# Antibody mutations against a putative transcriptional regulator

The target is a putative transcriptional regulator: MNKKYNLFPKLIECRELLGYTQSDMADIAGVSPETYKKHERGLFDFRLTEMLAIQENVNDELQTNLTLDELFRIEKIV

The starting antibody Fv, numbered sequentially along each chain, is: VH: EVQLVESGGGLVQPGGSLRLSCAASGFTFELYFMHWVRQAPGKGLEWVGWILASSGKTDYADSVKGRFTISADTSKNTAYLQMNSLRAEDTAVYYCARGFQRWRYWGQGTLVTVSS VL: DIQMTQSPSSLSASVGDRVTITCRASQDIDNYLAWYQQKPGKAPKLLIYSASYLESGVPSRFSGSGSGTDFTLTISSLQPEDFATYYCQQSYSRLRTFGQGTKVEIK

Computed backbone of the complex, before any changes:
Amino acid sequence: MNKKYNLFPKLIECRELLGYTQSDMADIAGVSPETYKKHERGLFDFRLTEMLAIQENVNDELQTNLTLDELFRIEKIV
Amino acid sequence: EVQLVESGGGLVQPGGSLRLSCAASGFTFELYFMHWVRQAPGKGLEWVGWILASSGKTDYADSVKGRFTISADTSKNTAYLQMNSLRAEDTAVYYCARGFQRWRYWGQGTLVTVSS
Amino acid sequence: DIQMTQSPSSLSASVGDRVTITCRASQDIDNYLAWYQQKPGKAPKLLIYSASYLESGVPSRFSGSGSGTDFTLTISSLQPEDFATYYCQQSYSRLRTFGQGTKVEIK
Repeated sequence: MNKKYNLFPKLIECRELLGYTQSDMADIAGVSPETYKKHERGLFDFRLTEMLAIQENVNDELQTNLTLDELFRIEKIV
Repeated sequence: EVQLVESGGGLVQPGGSLRLSCAASGFTFELYFMHWVRQAPGKGLEWVGWILASSGKTDYADSVKGRFTISADTSKNTAYLQMNSLRAEDTAVYYCARGFQRWRYWGQGTLVTVSS
Repeated sequence: DIQMTQSPSSLSASVGDRVTITCRASQDIDNYLAWYQQKPGKAPKLLIYSASYLESGVPSRFSGSGSGTDFTLTISSLQPEDFATYYCQQSYSRLRTFGQGTKVEIK
């Protein structure tokens, strides 16, 4: 198995729980859908303002208190 | 605390126009989907449309497409429903609501009566 | 458009009864279904989201079940304050739709 990193597992989990498309997430973050797709693929870093917008919406809609660290963590697959 | 307050309802003649407002407070307005929902007297809930102010994107129910326009002013934390070419069947209490799947916050409603 | 059909349209029940309301979608909507309660002269109140998740502050006698096309709201022991009209609502489509409502009357 050639796995390296599980990119943004919590962010993707939250997006799926909310029923958001990547386009919906892009709209919340204030970026294009193409930019958001690149973010989730790890091709290009989220900006702080984008992360704060997503964090606020996700925490409120899911009634959680995820930190930016928790929400945007990437995980190495061992 | 999250609050939504509708205003602008009233009596209007068929073919007329009216603009409703949904004043929001207690949250970062442009990051949330805002919906308009109406309820004719003695009838059920009918979704009218939504806006996401951060993108300006909207969608509408078929029953109002071409006649109603949803807009927002983020500087005033307010969503608007512009209703044109009004018909008797548009008579309803109009609510605004915030959310995507979980619409926890609703306004009190404002009554629109379309009658000659 | 995704059409939501509730049944029954109305029912009468006694305090303590188990009440079941059904909602059928015209297509598979996965679990993207919410239940709302509305009392006369009031805005709707969210009870259940994602078919089976209880909204904060809603009494545990309310429960939801189902996925795909067939969904159920259950009140395990009806209370006097549960006199209301109940609506299902799908959020699978960006074009939201409500069921026609079920009026629950207390005998």

All structures and binding effects here are model predictions, and experiments might show otherwise.

## 1. Heavy Q101G

Heavy Q101, in CDR-H3, packs against target L18 and hydrogen-bonds to its backbone. Does glycine improve binding?

No, predicted binding is worse. The mutant has no reliable pose, perhaps because this sequence depends on the glutamine as an anchor. The starting design remains the parent sequence, the best so far, on which each mutant is built and against which it is judged.

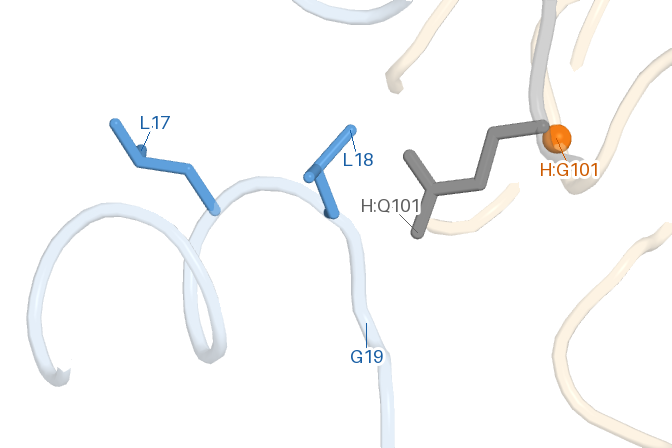
Heavy Q101G, overlaid on the earlier pose near target L17, L18 and G19, with the old side chain gray, the new orange and the target blue. Throughout, dashed lines are the polar contacts of just the one model drawn; the text counts only contacts that most of the models share.

## 2. Heavy L52T + S55N

Both CDR-H2 residues rest against target D27. Do these mutations favour or disfavour binding?

They strongly favour predicted binding, and the mutant becomes the parent sequence. Heavy T52 keeps the packing, N55 hydrogen-bonds to D27, and heavy R98 gains a salt bridge to target E61, although heavy Q101 loosens from L18. Polar side chains probably suit this acidic spot, but neither mutation can take sole credit.

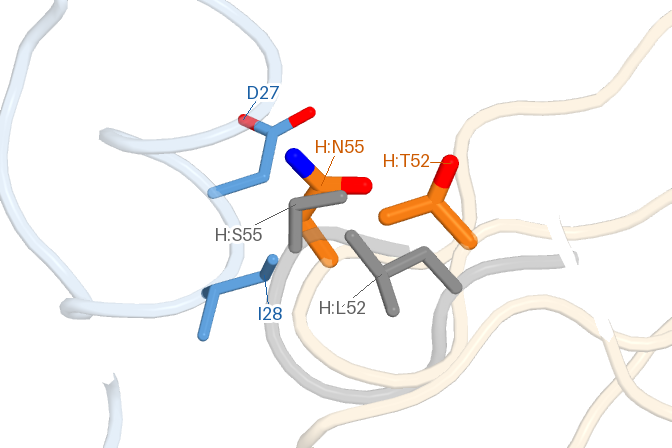
Heavy L52T + S55N beside target D27 and I28.

## 3. Heavy Q101N

Heavy Q101 now only grazes target L18 and G19. Is binding preserved, improved or reduced with asparagine?

It is predicted to improve, and the mutation is kept. The shorter amide restores the hydrogen bond to the L18 backbone, apparently fitting the gap better.

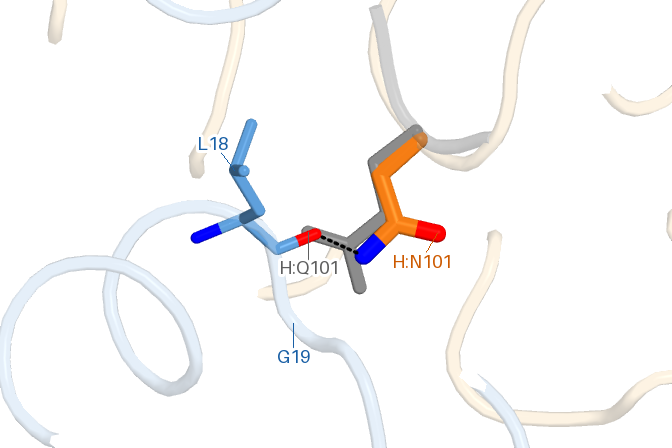
Heavy Q101N beside target L18 and G19.

## 4. Heavy R104H

Heavy R104, in CDR-H3, hydrogen-bonds to the backbone of target E61 and packs against Q63. Does histidine improve binding?

No, modelled binding weakens, so the mutation is dropped. Histidine makes no lasting contact, probably lacking the reach and charge for this acidic helix end.

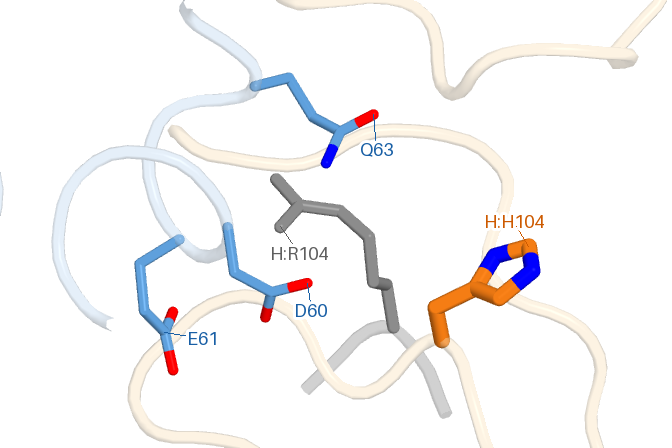
Heavy R104H near target D60, E61 and Q63.

## 5. Heavy F33I

Heavy F33, in CDR-H1, lies against target Y20 and I28. Does isoleucine favour or disfavour binding?

It disfavours predicted binding and is set aside. Heavy I33 touches D27 and I28 but not Y20. The pose shifts, breaking hydrogen bonds from heavy T28 to E56 and heavy Y32 to D60. In this parent sequence, the aromatic ring may steady the arrangement.

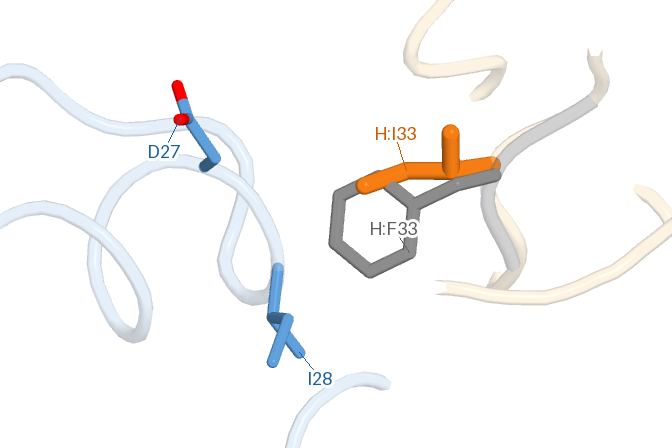
Heavy F33I near target D27 and I28, with the old binder overlaid on the new pose.

## 6. Heavy N101G + light N31K + Y32R

Heavy N101 bonds to the target L18 backbone. In CDR-L1, light N31 has no stable contact and Y32 brushes G19. Is binding preserved, improved or reduced?

Predicted binding is reduced, and the parent sequence stays. In a shifted pose, heavy G101 bonds through its backbone to E61, light K31 reaches L17 and L18, and light R32 forms a salt bridge with D24. Heavy T28 and Y32 lose hydrogen bonds, but the contacts single out no culprit.

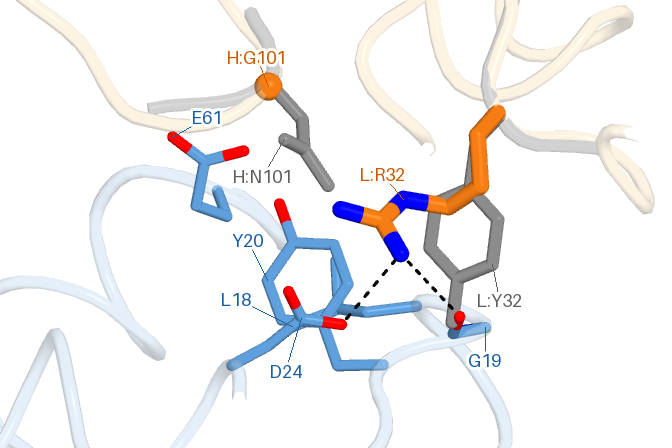
Light Y32R and heavy N101G near target L18, Y20, D24 and E61, with the old binder overlaid on the new pose.

## 7. Heavy F33I + N101G + light Y32R

Heavy F33 touches target Y20 and I28, heavy N101 bonds to L18, and light Y32 skims G19. Does this combination improve binding?

Yes, computed binding improves, and all three mutations enter the parent sequence. The pose shifts: heavy G101 makes backbone hydrogen bonds to Y20 and E61, light R32 packs against Y20 and pairs with D24, and heavy I33 only grazes D27 and I28. Glycine may let the loop settle closer. Each mutation has appeared in a losing mutant, so the benefit seems to depend on context.

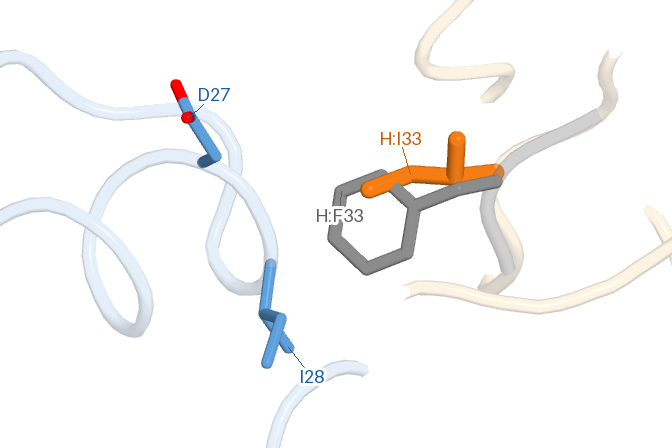
Heavy F33I near target D27 and I28, with the old binder overlaid on the new pose.

## 8. Light S50I

Light S50, in CDR-L2, makes slight contact with target L18. Does isoleucine favour or disfavour binding?

It disfavours modelled binding and is not kept. Isoleucine packs against L18, but heavy R102 swings from E61 toward D60 and Q63. That disturbance may outweigh the hydrophobic gain.

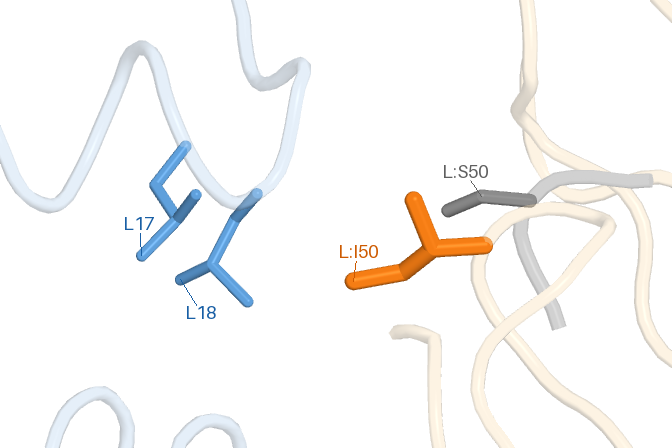
Light S50I beside target L17 and L18.

## 9. Light R94W

Light R94, in CDR-L3, lies against target D27 and forms a salt bridge with it. Is binding preserved, improved or reduced with tryptophan?

Predicted binding is greatly reduced, and arginine stays. The neutral ring scarcely reaches D27. Heavy K57 picks up a salt bridge there, but this seems a poor substitute.

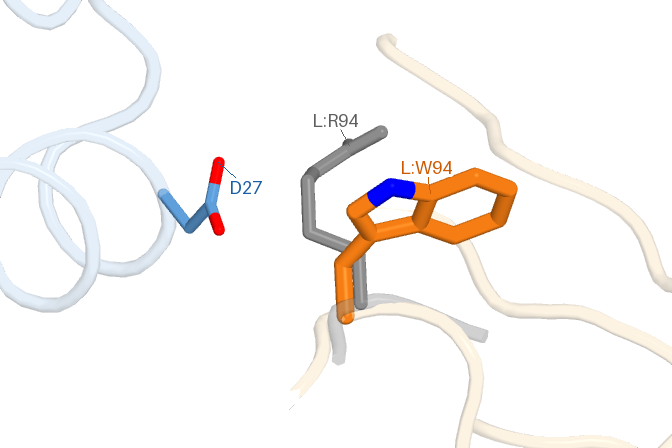
Light R94W beside target D27.

## 10. Heavy R102S

Heavy R102, in CDR-H3, holds target E61 through packing, a salt bridge and a hydrogen bond to its backbone. Does serine improve binding?

No, predicted binding worsens, and the mutation is dropped. Serine offers E61 only a backbone hydrogen bond, and heavy G101 loses its bond to Y20. The long, charged side chain probably secures the loop.

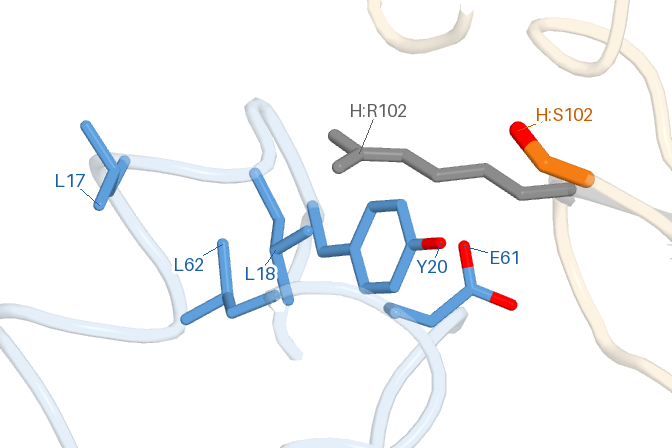
Heavy R102S near target L18, Y20, E61 and L62.

## 11. Heavy I33R + N55W + light R94H

Heavy I33 grazes target D27 and I28, heavy N55 now bonds to the G30 backbone, and light R94 pairs with D27. Do these mutations favour or disfavour binding?

They strongly disfavour predicted binding and are discarded. The pose moves, and heavy R33 takes over the D27 salt bridge. Heavy W55 covers G30 and V31 without the hydrogen bond, while light H94 merely brushes S23. Losing R94 is a plausible cause, though it is not isolated here.

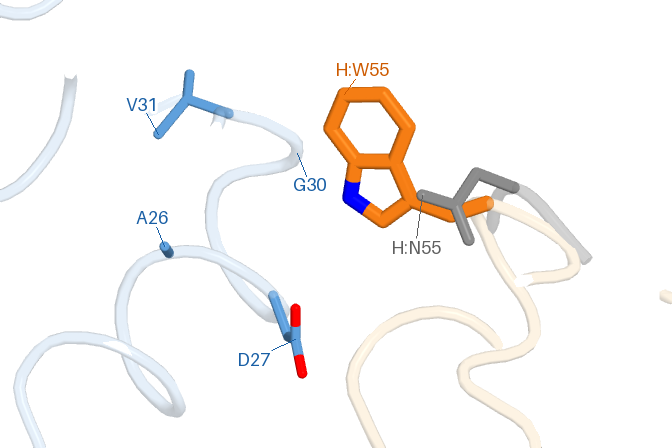
Heavy N55W near target D27, G30 and V31, with the old binder overlaid on the new pose.

## 12. Heavy R104Q

Heavy R104 now bonds to the backbones of target D60 and E61 and touches Q63. Is binding preserved, improved or reduced with glutamine?

Computed binding is reduced, so arginine remains. Like histidine, glutamine finds no stable contact, suggesting that polarity cannot replace arginine's length and charge.

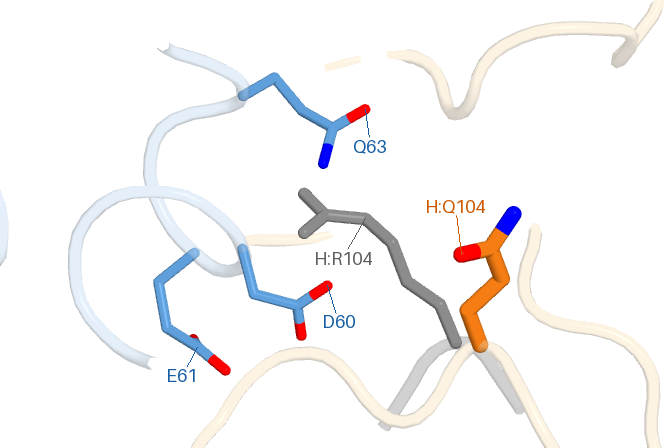
Heavy R104Q near target D60, E61 and Q63.

## 13. Heavy W50N + light S50V + R94K

Heavy W50, in CDR-H2, packs against target D27, light S50 grazes L18, and light R94 pairs with D27. Do these mutations improve binding?

No, predicted binding is much worse, and none is kept. In the shifted pose, heavy N50 and light K94 lack lasting contacts, and light V50 only skims L18 and G19. Losing both D27 partners is a likely reason.

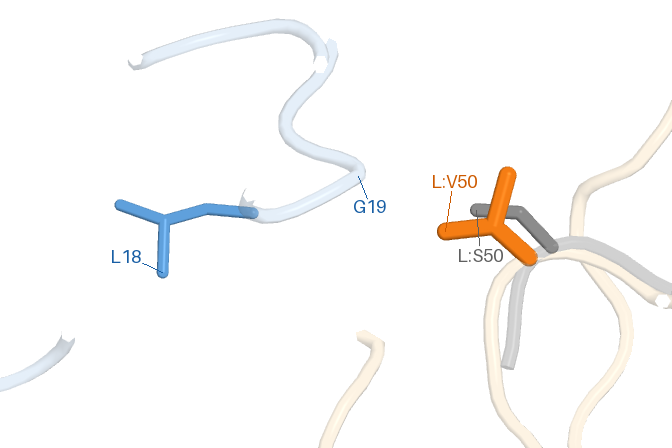
Light S50V near target L18 and G19, with the old binder overlaid on the new pose.

## 14. Heavy I33P + light R32Y + R94K

Heavy I33 brushes target D27 and I28, while light R32 and R94 form salt bridges with D24 and D27. Do these mutations favour or disfavour binding?

They strongly disfavour modelled binding, leaving the parent sequence unchanged. The pose shifts, light Y32 settles against G19 and T21, and heavy P33 and light K94 hold no steady contact. The lost salt bridges probably matter, and lysine again fails to stand in despite its charge.

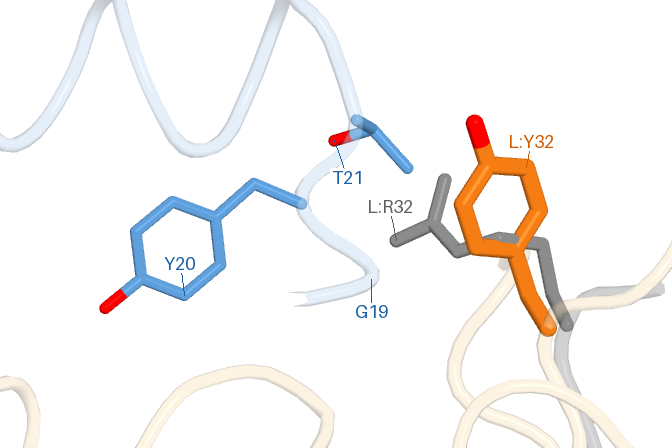
Light R32Y near target G19, Y20 and T21, with the old binder overlaid on the new pose.

## 15. Heavy N55S + G101Q + light L95S

Heavy N55 bonds to the target G30 backbone, heavy G101 bonds to Y20 and E61, and light L95 has no stable contact. Is binding preserved, improved or reduced?

Predicted binding is greatly reduced, and the mutant is dropped. Heavy S55 and Q101 touch G30 and Y20, respectively, but lose the hydrogen bonds to them, which may explain the decline. Light S95 stays out of contact, though an indirect effect is possible.

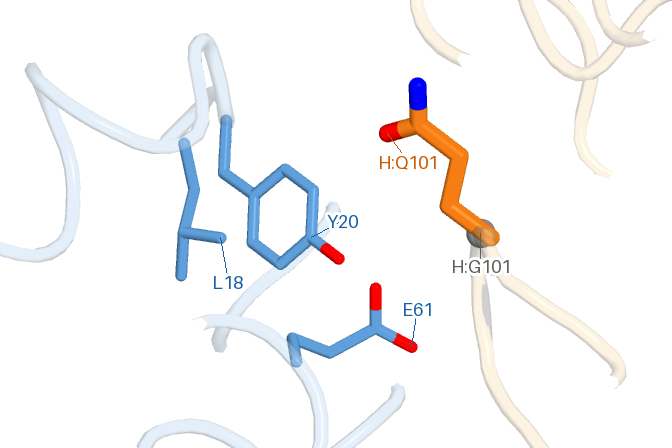
Heavy G101Q near target L18, Y20 and E61.

## 16. Heavy I33A + F100W

Heavy I33 grazes target D27 and I28. Heavy F100, in CDR-H3, nestles among Y20, D24, D27 and I28 and bonds through its backbone to E61. Do these mutations improve binding?

No, predicted binding is far worse, and neither is kept. Heavy W100 touches the same side chains but loses the E61 bond, A33 loses contact, and the pose shifts. The larger ring may displace the loop, though alanine could share the blame.

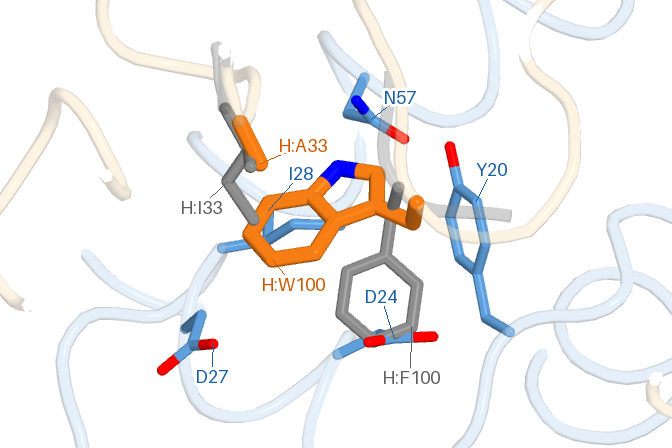
Heavy F100W + I33A near target Y20, D24, D27 and I28, with the old binder overlaid on the new pose.

## What this target wants from a binder

Mutant 7 is the best design, with a confidently modelled interface and far better predicted binding than the start. It carries heavy F33I + L52T + S55N + Q101G and light Y32R: VH: EVQLVESGGGLVQPGGSLRLSCAASGFTFELYIMHWVRQAPGKGLEWVGWITASNGKTDYADSVKGRFTISADTSKNTAYLQMNSLRAEDTAVYYCARGFGRWRYWGQGTLVTVSS VL: DIQMTQSPSSLSASVGDRVTITCRASQDIDNRLAWYQQKPGKAPKLLIYSASYLESGVPSRFSGSGSGTDFTLTISSLQPEDFATYYCQQSYSRLRTFGQGTKVEIK

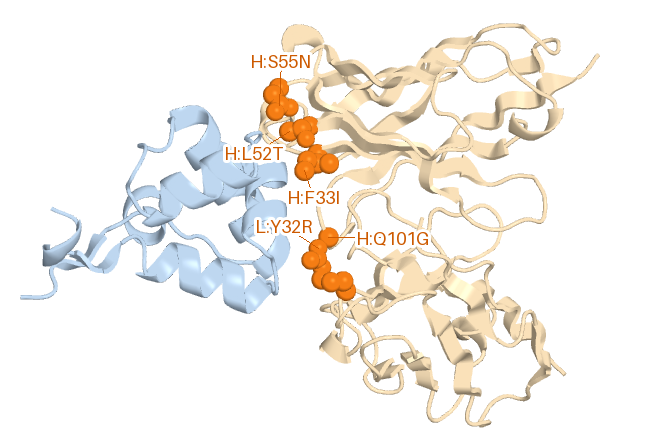
The final complex, with the target pale blue, the binder pale orange and the mutated side chains as orange spheres.

The predictions favour arginines facing the target's acidic helices: light R32 at D24, light R94 at D27, heavy R98 at D60, heavy R102 at E61, and heavy R104 at the D60 and E61 backbones. Single mutations support R94, R102 and R104 most directly.

They also favour phenylalanine at heavy 100 against target Y20 and I28, asparagine at heavy 55 for the G30 backbone, and glycine at heavy 101 when accompanied by heavy I33 and light R32. Heavy W50 packs against D27, and heavy L31 and Y32 cover the helix around E56 and N57, though these roles are not tested individually.

The predictions argue against replacing the interface arginines, adding hydrophobic bulk at light 50, and assuming that a mutation behaves the same way in every parent sequence.